# Designing a minibinder for a bacterial ketopantoate reductase C-terminal domain-containing protein

Target sequence: MKILKNPFWEKFLLISAFSGVGAVTRVPIGIIRSFPETRKLLNDAMKEVMQVANARGVNLDQISLKKTWDFFDNLPPQGTASMQRDIMDGKPSELESQTGTIVRYGKESNVPTPINTFIYNSLLPVEKIARGLLNIAG

Starting minibinder: ENVEEKFIELLEKLKKKFTEDLFKEFFKDIKENISDFEFLGEKDGYLYFRFKYKGKTFILKIPLDPKNEDEFLYNVVLELLSMFGIDFQ

Structure prediction before any mutation:
């Protein structure tokens, strides 16, 4: 059994939420953080990751959330996540290991992850297409 | 050339720029745990590097021609963070 420590979960909080929201919105951080609807989406996606982490014994709190927002608010506006770019390019991405991990751990811990589940489900077909596991007959 | 030394210098710049505990420990951990550092080449405006970190091999890409140092340093942090997707076995 691998027990992930607090410093790892803080990095995962940042990158997994940003990657997922970036991939479904297809815009850089400058728009995500400025547009009220996507800012709320990113914030709520992060809260789900924090709830999953806390259910698994890792103490993430409002200080963790604030540190993560400080990073996003100072990131150059054209900043994009690797998973986001890969999905936009039709390439295999980290969907399973990032957003998929949140969804799986949420189920195991009885923690609702509706936002991350929506993101995962929405991106899964294009991920399978990129990996050659799904195609449109033609 | 001394590509690893330049990367270590970059980590020192990052530590000076990003003083929060989250980033300080992150950059220190990378510096203390990297090995087998190799430059792979240049493609599409990025420099590509390969190295081992805690037994796993990673590819890092860094923008070739940054517009300013702050933007560059933030983008490097973002690329470094993207290497640490969770792979729960």
């Amino acid at each position: 059994m691998k027990i992930l420590k607090n410093p790892f979960w803080e990095k995962f909080l940042l990158i997994s939420a940003f990657s997922g929201v970036g991939a479904v919105t297809r815009v850089p951080i400058g728009i995500i953080r400025s547009f009220p609807e996507t800012r709320k989406l990113l914030n709520d996606a992060m809260k789900e990751v924090m709830q999953v982490a806390n259910a698994r014994g890792v103490n993430l709190d409002q200080i963790s959330l604030k540190k993560t927002w400080d990073f996003f608010d100072n990131l150059p506006p054209q900043g994009t996540a690797s998973m986001q770019r890969d999905i936009m390019d039709g390439k295999p991405s980290e969907l399973e290991s990032q957003t998929g991990t949140i969804v799986r751990y949420g189920k195991e811990s009885n923690v609702p992850t509706p936002i991350n589940t929506f993101i995962y489900n929405s991106l899964l077909p294009v991920e399978k297409i990129a990996r050659g596991l799904l195609n449109i007959a033609g | 050339e001394n590509v690893e030394e330049k990367f270590i210098e970059l980590l020192e710049k990052l530590k000076k720029k990003f003083t929060e505990d989250l980033f300080k420990e992150f950059f220190k951990d990378i510096k203390e745990n990297i090995s087998d550092f190799e430059f792979l080449g240049e493609k599409d405006g990025y420099l590509y590097f390969r190295f081992k970190y805690k037994g796993k091999t990673f590819i890092l890409k860094i923008p070739l021609d940054p517009k300013n140092e702050d933007e560059f340093l933030y983008n490097v942090v973002l690329e470094l963070l993207s290497m640490f997707g969770i792979d729960f076995q």

All structures and outcomes here are model predictions, not experimental results.

## 1. K61R

From what the model said, K61R likely enhanced binding greatly over the starting design, and it became the running best. K61, on the binder's third strand, had sat near the like-charged target R85 with no compensating contact. Arginine kept that proximity but added a salt bridge to target D86 and hydrogen bonds to target S82, including its backbone. The longer reach and multiple donors of the guanidinium group probably made this possible. The pose also shifted, giving binder D21 and D44 salt bridges to target K67 and K91, respectively, and binder L22 a backbone hydrogen bond to target K11.

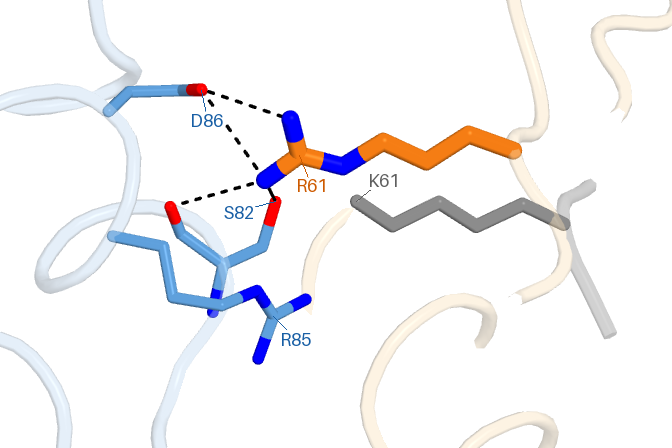
K61R near target S82, R85 and D86, with the old side chain gray, the new one orange and target residues blue. The close-ups each come from a single predicted structure, whose polar contacts are dashed; the text goes by what most predictions agree on, which may be fewer bonds.

## 2. L22F+D29E+Y74F

With L22F+D29E+Y74F, the binder was predicted to bind less tightly than the running best. On its second helix, F22 packed against target E10 and K67 but lacked leucine's backbone hydrogen bond to K11, while E29 reached target F8, where aspartate had made no steady contact. On the third helix, F74 kept tyrosine's packing against target F71, N74, L75 and P76. Elsewhere, binder F18 gained contact with target F71, but binder D21 lost its salt bridge and binder E79 its hydrogen bond to target S82. This variant alone could not show which change was responsible.

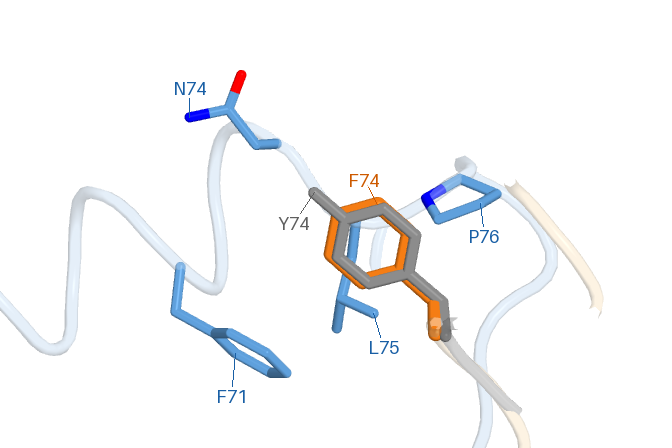
Y74F beside target F71, N74, L75 and P76.

## 3. L22K

With L22K in place, predicted binding was far worse than for the running best. Leucine had packed against target E10 and hydrogen-bonded through its backbone to target K11. Lysine might have paired with E10, but the model could no longer place the binder confidently. Losing a hydrophobic side chain and bringing positive charge near target K11 and K67 may both have hurt.

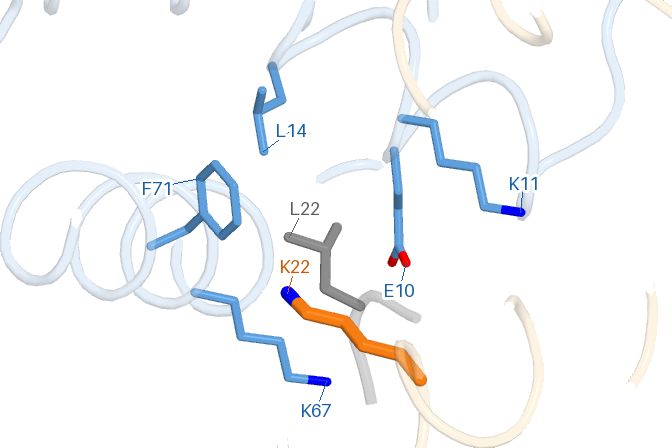
L22K with target E10, K11, L14, K67 and F71.

## 4. Y74P

According to the model, Y74P likely diminished binding severely relative to the running best, and no reliable pose emerged. Proline removed the ring that had covered target F71, N74, L75 and P76. Lacking a backbone NH, it may also have distorted the binder's third helix, which carried much of the interface.

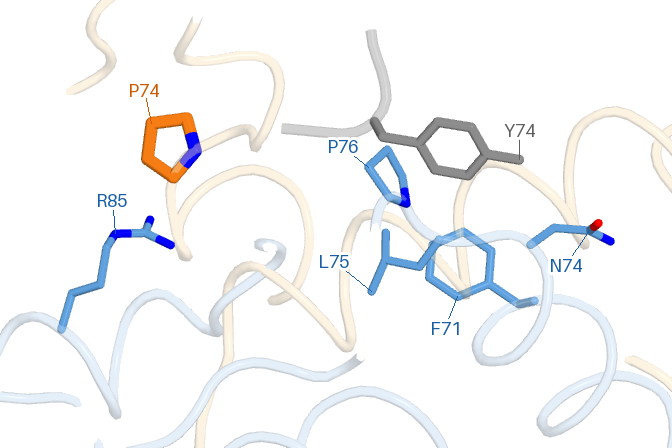
Y74P superimposed on the earlier pose, with target F71, N74, L75, P76 and R85.

## 5. Y74N+L81Y+I86Y

With Y74N+L81Y+I86Y, the binder was expected to bind much less tightly than the running best, and its placement became uncertain. All three changes lay on the third helix. Asparagine removed the ring at position 74. Bulky tyrosines replaced L81, which had packed against target K11, L14 and I15, and I86, which had met target W9, F12, T101 and Y105. Lost packing and crowding were both plausible causes, but could not be separated.

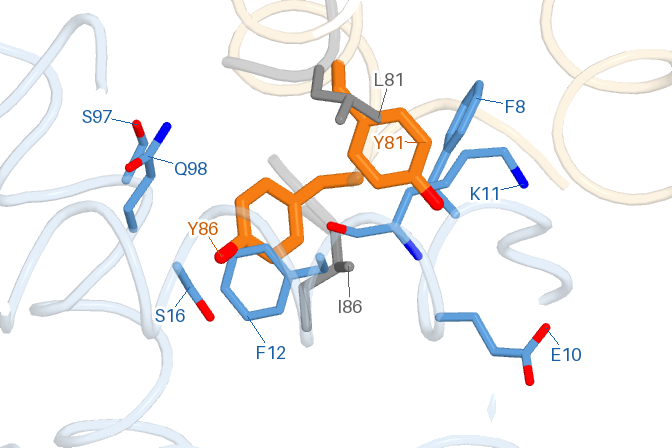
L81Y and I86Y superimposed on the earlier pose, near target F8, K11, F12, S97 and Q98.

## 6. F23Y

F23Y gave far poorer predicted binding than the running best, with no dependable binding mode. F23, on the binder's second helix, had packed against target F71. Tyrosine adds only a hydroxyl, so I inferred that this site lacked either the room or a hydrogen-bonding partner for it.

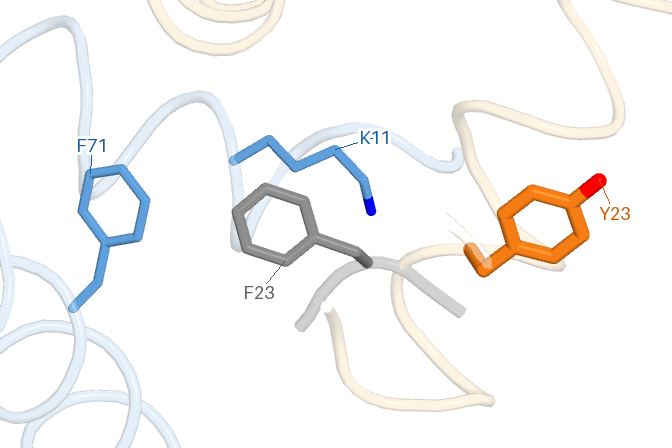
F23Y superimposed on the earlier pose, near target K11 and F71.

## 7. Y74I

From what the model said, Y74I likely weakened binding greatly compared with the running best, leaving the complex poorly defined. Isoleucine kept the position hydrophobic, which apparently was not enough. Its short, branched side chain probably could not span the surface from target F71 to P76 as the flat ring had.

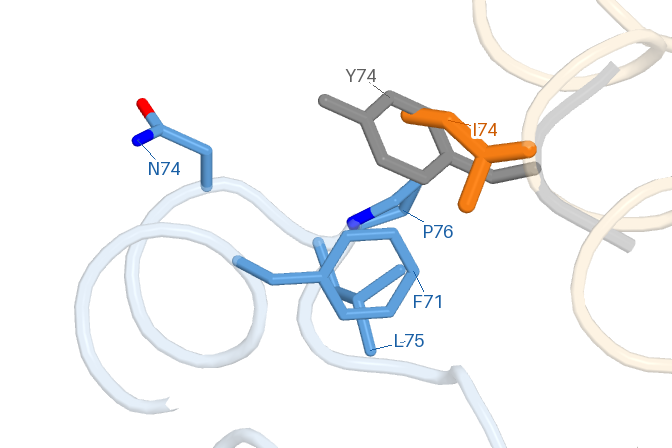
Y74I beside target F71, N74, L75 and P76.

## 8. E79M

With E79M, the binder appeared in the model to bind far less tightly than the running best, and no convincing pose was found. E79, on the third helix, had formed a salt bridge with target R85 and a hydrogen bond with target S82. Methionine offers similar length but no charge, so it probably left this polar patch without a suitable partner.

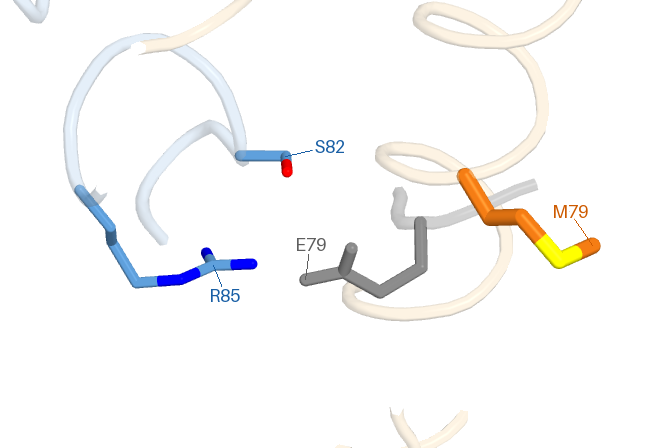
E79M superimposed on the earlier pose, near target S82 and R85.

## 9. E79Q

With E79Q in place, predicted binding again fell far below the running best, and the pose was unreliable. This was the cleaner comparison, because glutamine preserves glutamate's shape and can still hydrogen-bond. Together, the two changes pointed to the negative charge as the essential feature, pairing with target R85 and perhaps offsetting its repulsion of binder R61.

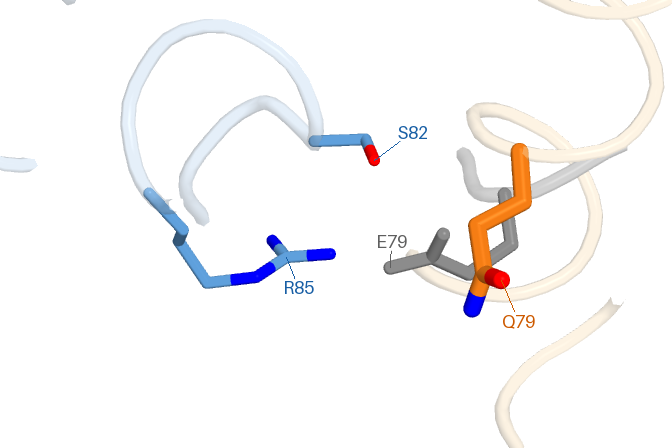
E79Q superimposed on the earlier pose, near target S82 and R85.

## 10. Y74F

The model suggested that Y74F alone diminished binding relative to the running best. The ring still packed against target F71, N74, L75 and P76, which may explain why it cost less than proline or isoleucine. Binder D21 lost its salt bridge to target K67, and binder L22 traded its backbone hydrogen bond to target K11 for packing. The local contacts did not explain why the hydroxyl mattered, but its removal could have accounted for the setback in variant 2.

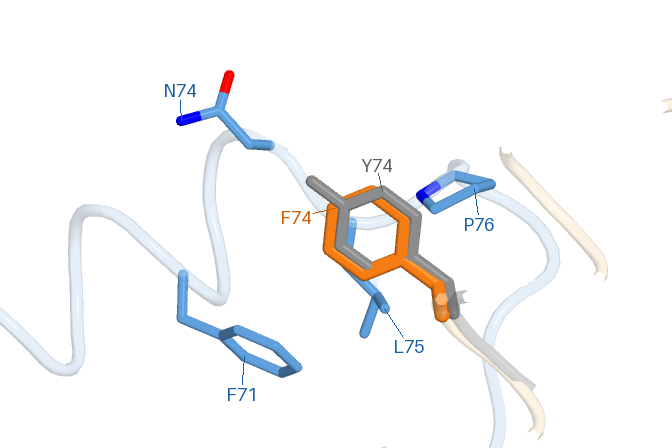
Y74F with target F71, N74, L75 and P76.

## 11. G85V

With G85V, the binder was predicted to bind more tightly, and this variant became the running best, retaining K61R. Glycine, late in the third helix, had only grazed target F12. Valine packed against target F8, F12 and I15, apparently filling a vacant hydrophobic space. Neighboring binder F84 also gained contact with target K11. Binder E79 lost its hydrogen bond to target S82, suggesting that this bond was dispensable.

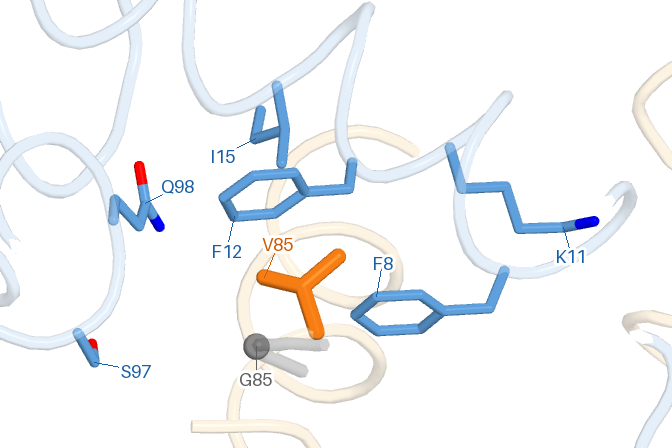
G85V among target F8, K11, F12, I15, S97 and Q98.

## 12. S82I

With S82I in place, predicted binding was about the same, so the running best stood. The binder's serine, on the third helix, had made only glancing contact with target I15, S82, E94 and Q98. Isoleucine packed against target I15 and E94, while binder D44 lost its salt bridge to target K91. Extra hydrophobic bulk seemed to offer no net benefit in this largely polar setting.

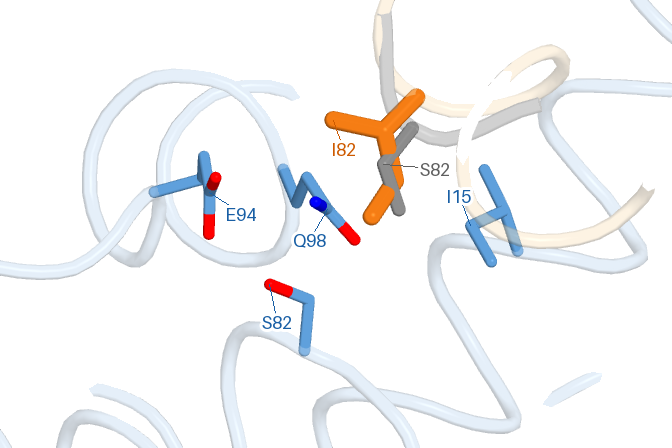
S82I beside target I15, S82, E94 and Q98.

## 13. F26L

From what the model said, F26L likely reduced binding compared with the running best. Both side chains packed against target K11 from the second helix. Binder L22 gained packing on that lysine too, but binder D21 lost its salt bridge to target K67. An aromatic face may have suited the lysine's long chain and charged tip better than leucine did.

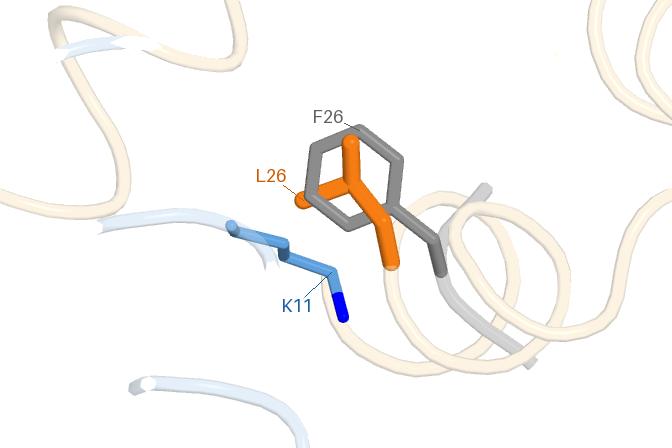
F26L beside target K11.

## 14. E1M+S82D+F88E

With E1M+S82D+F88E, the binder was predicted to bind far more tightly, and all three changes joined the running best. Position 1 made no steady target contact before or after. Binder D82 replaced serine's marginal contacts with a hydrogen bond to target Q98, despite lying near the like-charged target E94. At the end of the third helix, E88 kept phenylalanine's packing on target F8 and added a salt bridge to target K11 and a backbone hydrogen bond to target K2.

Elsewhere, binder E20 took over from D21 in pairing with target K67, and binder F18 packed against target F71. Binder L22's backbone hydrogen bond and D44's salt bridge disappeared. The new polar contacts offered a reasonable explanation for the gain, but no single change could be credited.

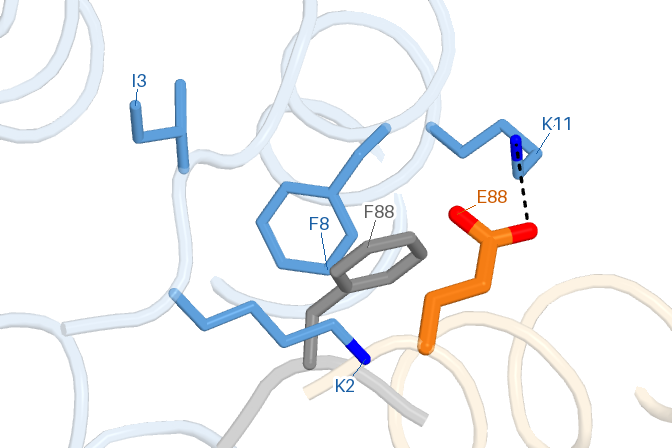
F88E near target K2, I3, F8 and K11.

## 15. R61E+Y74L+I86L

R61E+Y74L+I86L left predicted binding far below the running best, without a trustworthy pose. Glutamate replaced the arginine that had bonded to target S82 and D86, and would probably repel D86. Leucine at 74 removed both the ring and the hydrogen bond that tyrosine by then made to the backbone of target N74. Binder I86, also replaced, had come to pack against target E94 and S97. Earlier variants made the first two changes the likelier causes, though neither was isolated.

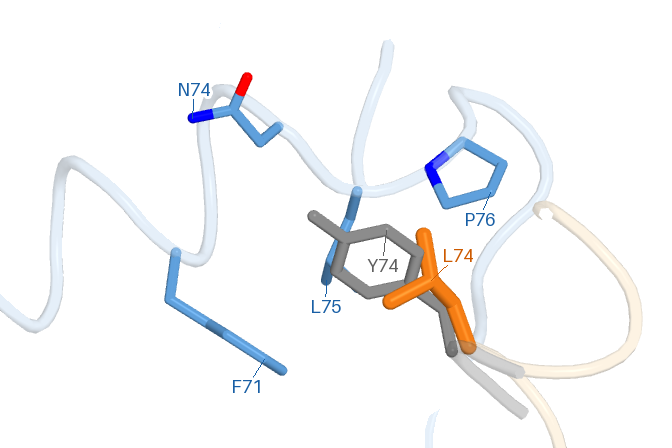
Y74L beside target F71, N74, L75 and P76.

## 16. E20M+L22V+Y46E

According to the model, E20M+L22V+Y46E likely diminished binding relative to the running best. In a binder loop, M20 kept glutamate's packing on target K67 but lost the salt bridge. The shorter V22 touched only target P7, whereas leucine had also reached E10 and K11. On the second strand, E46 exchanged tyrosine's packing and hydrogen bond with target R85 for a salt bridge. That new pairing apparently did not offset the losses, although individual effects remained unresolved.

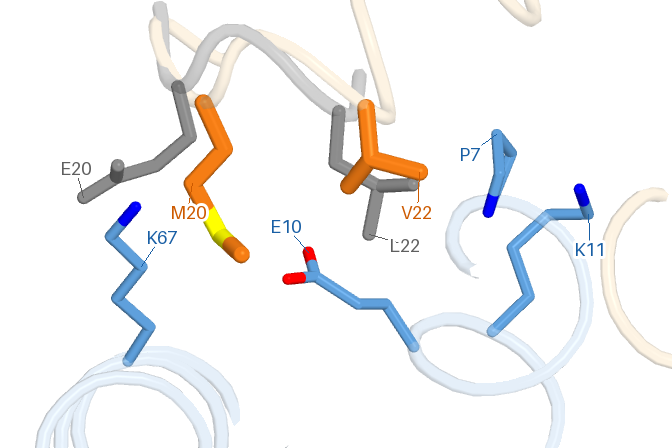
L22V and E20M near target P7, E10, K11 and K67.

## The final design and what the target wants

The best design overall was variant 14, carrying E1M+K61R+S82D+G85V+F88E. It had a confidently modelled interface and was predicted to bind far better than the start.

Final sequence: MNVEEKFIELLEKLKKKFTEDLFKEFFKDIKENISDFEFLGEKDGYLYFRFKYKGKTFILRIPLDPKNEDEFLYNVVLELLDMFVIDEQ

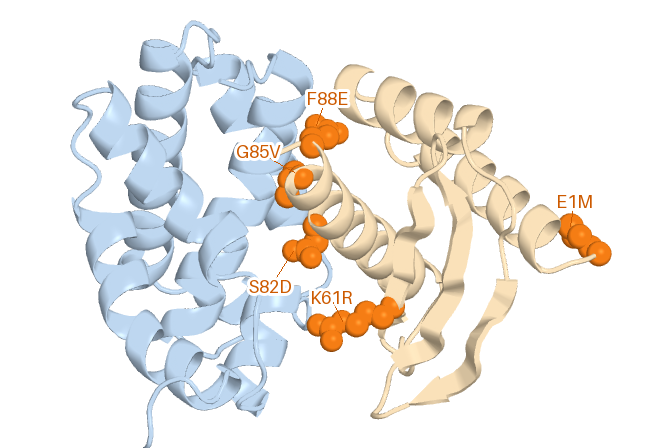
The final complex, with the target pale blue, the binder pale orange and side chains that differ from the start as orange spheres.

The predictions favored aromatic packing around target F71, with tyrosine at binder position 74 and phenylalanine at 23, supported by binder F18, V77 and L78. Along the target helix bearing K11, they favored leucine at binder position 22, phenylalanine at 26 and valine over glycine at 85, alongside the retained L81.

Around target R85 and D86, they favored complementary charges: glutamate at binder position 79 and arginine at 61. The best design also set binder E20 against target K67, binder E88 against target K11 and binder D82 beside target Q98, although these contributions were never isolated.

The changes to avoid, by these predictions, were neutralizing binder E79, removing the ring or hydroxyl of Y74, adding a hydroxyl to F23, placing lysine at 22 and shrinking F26 to leucine.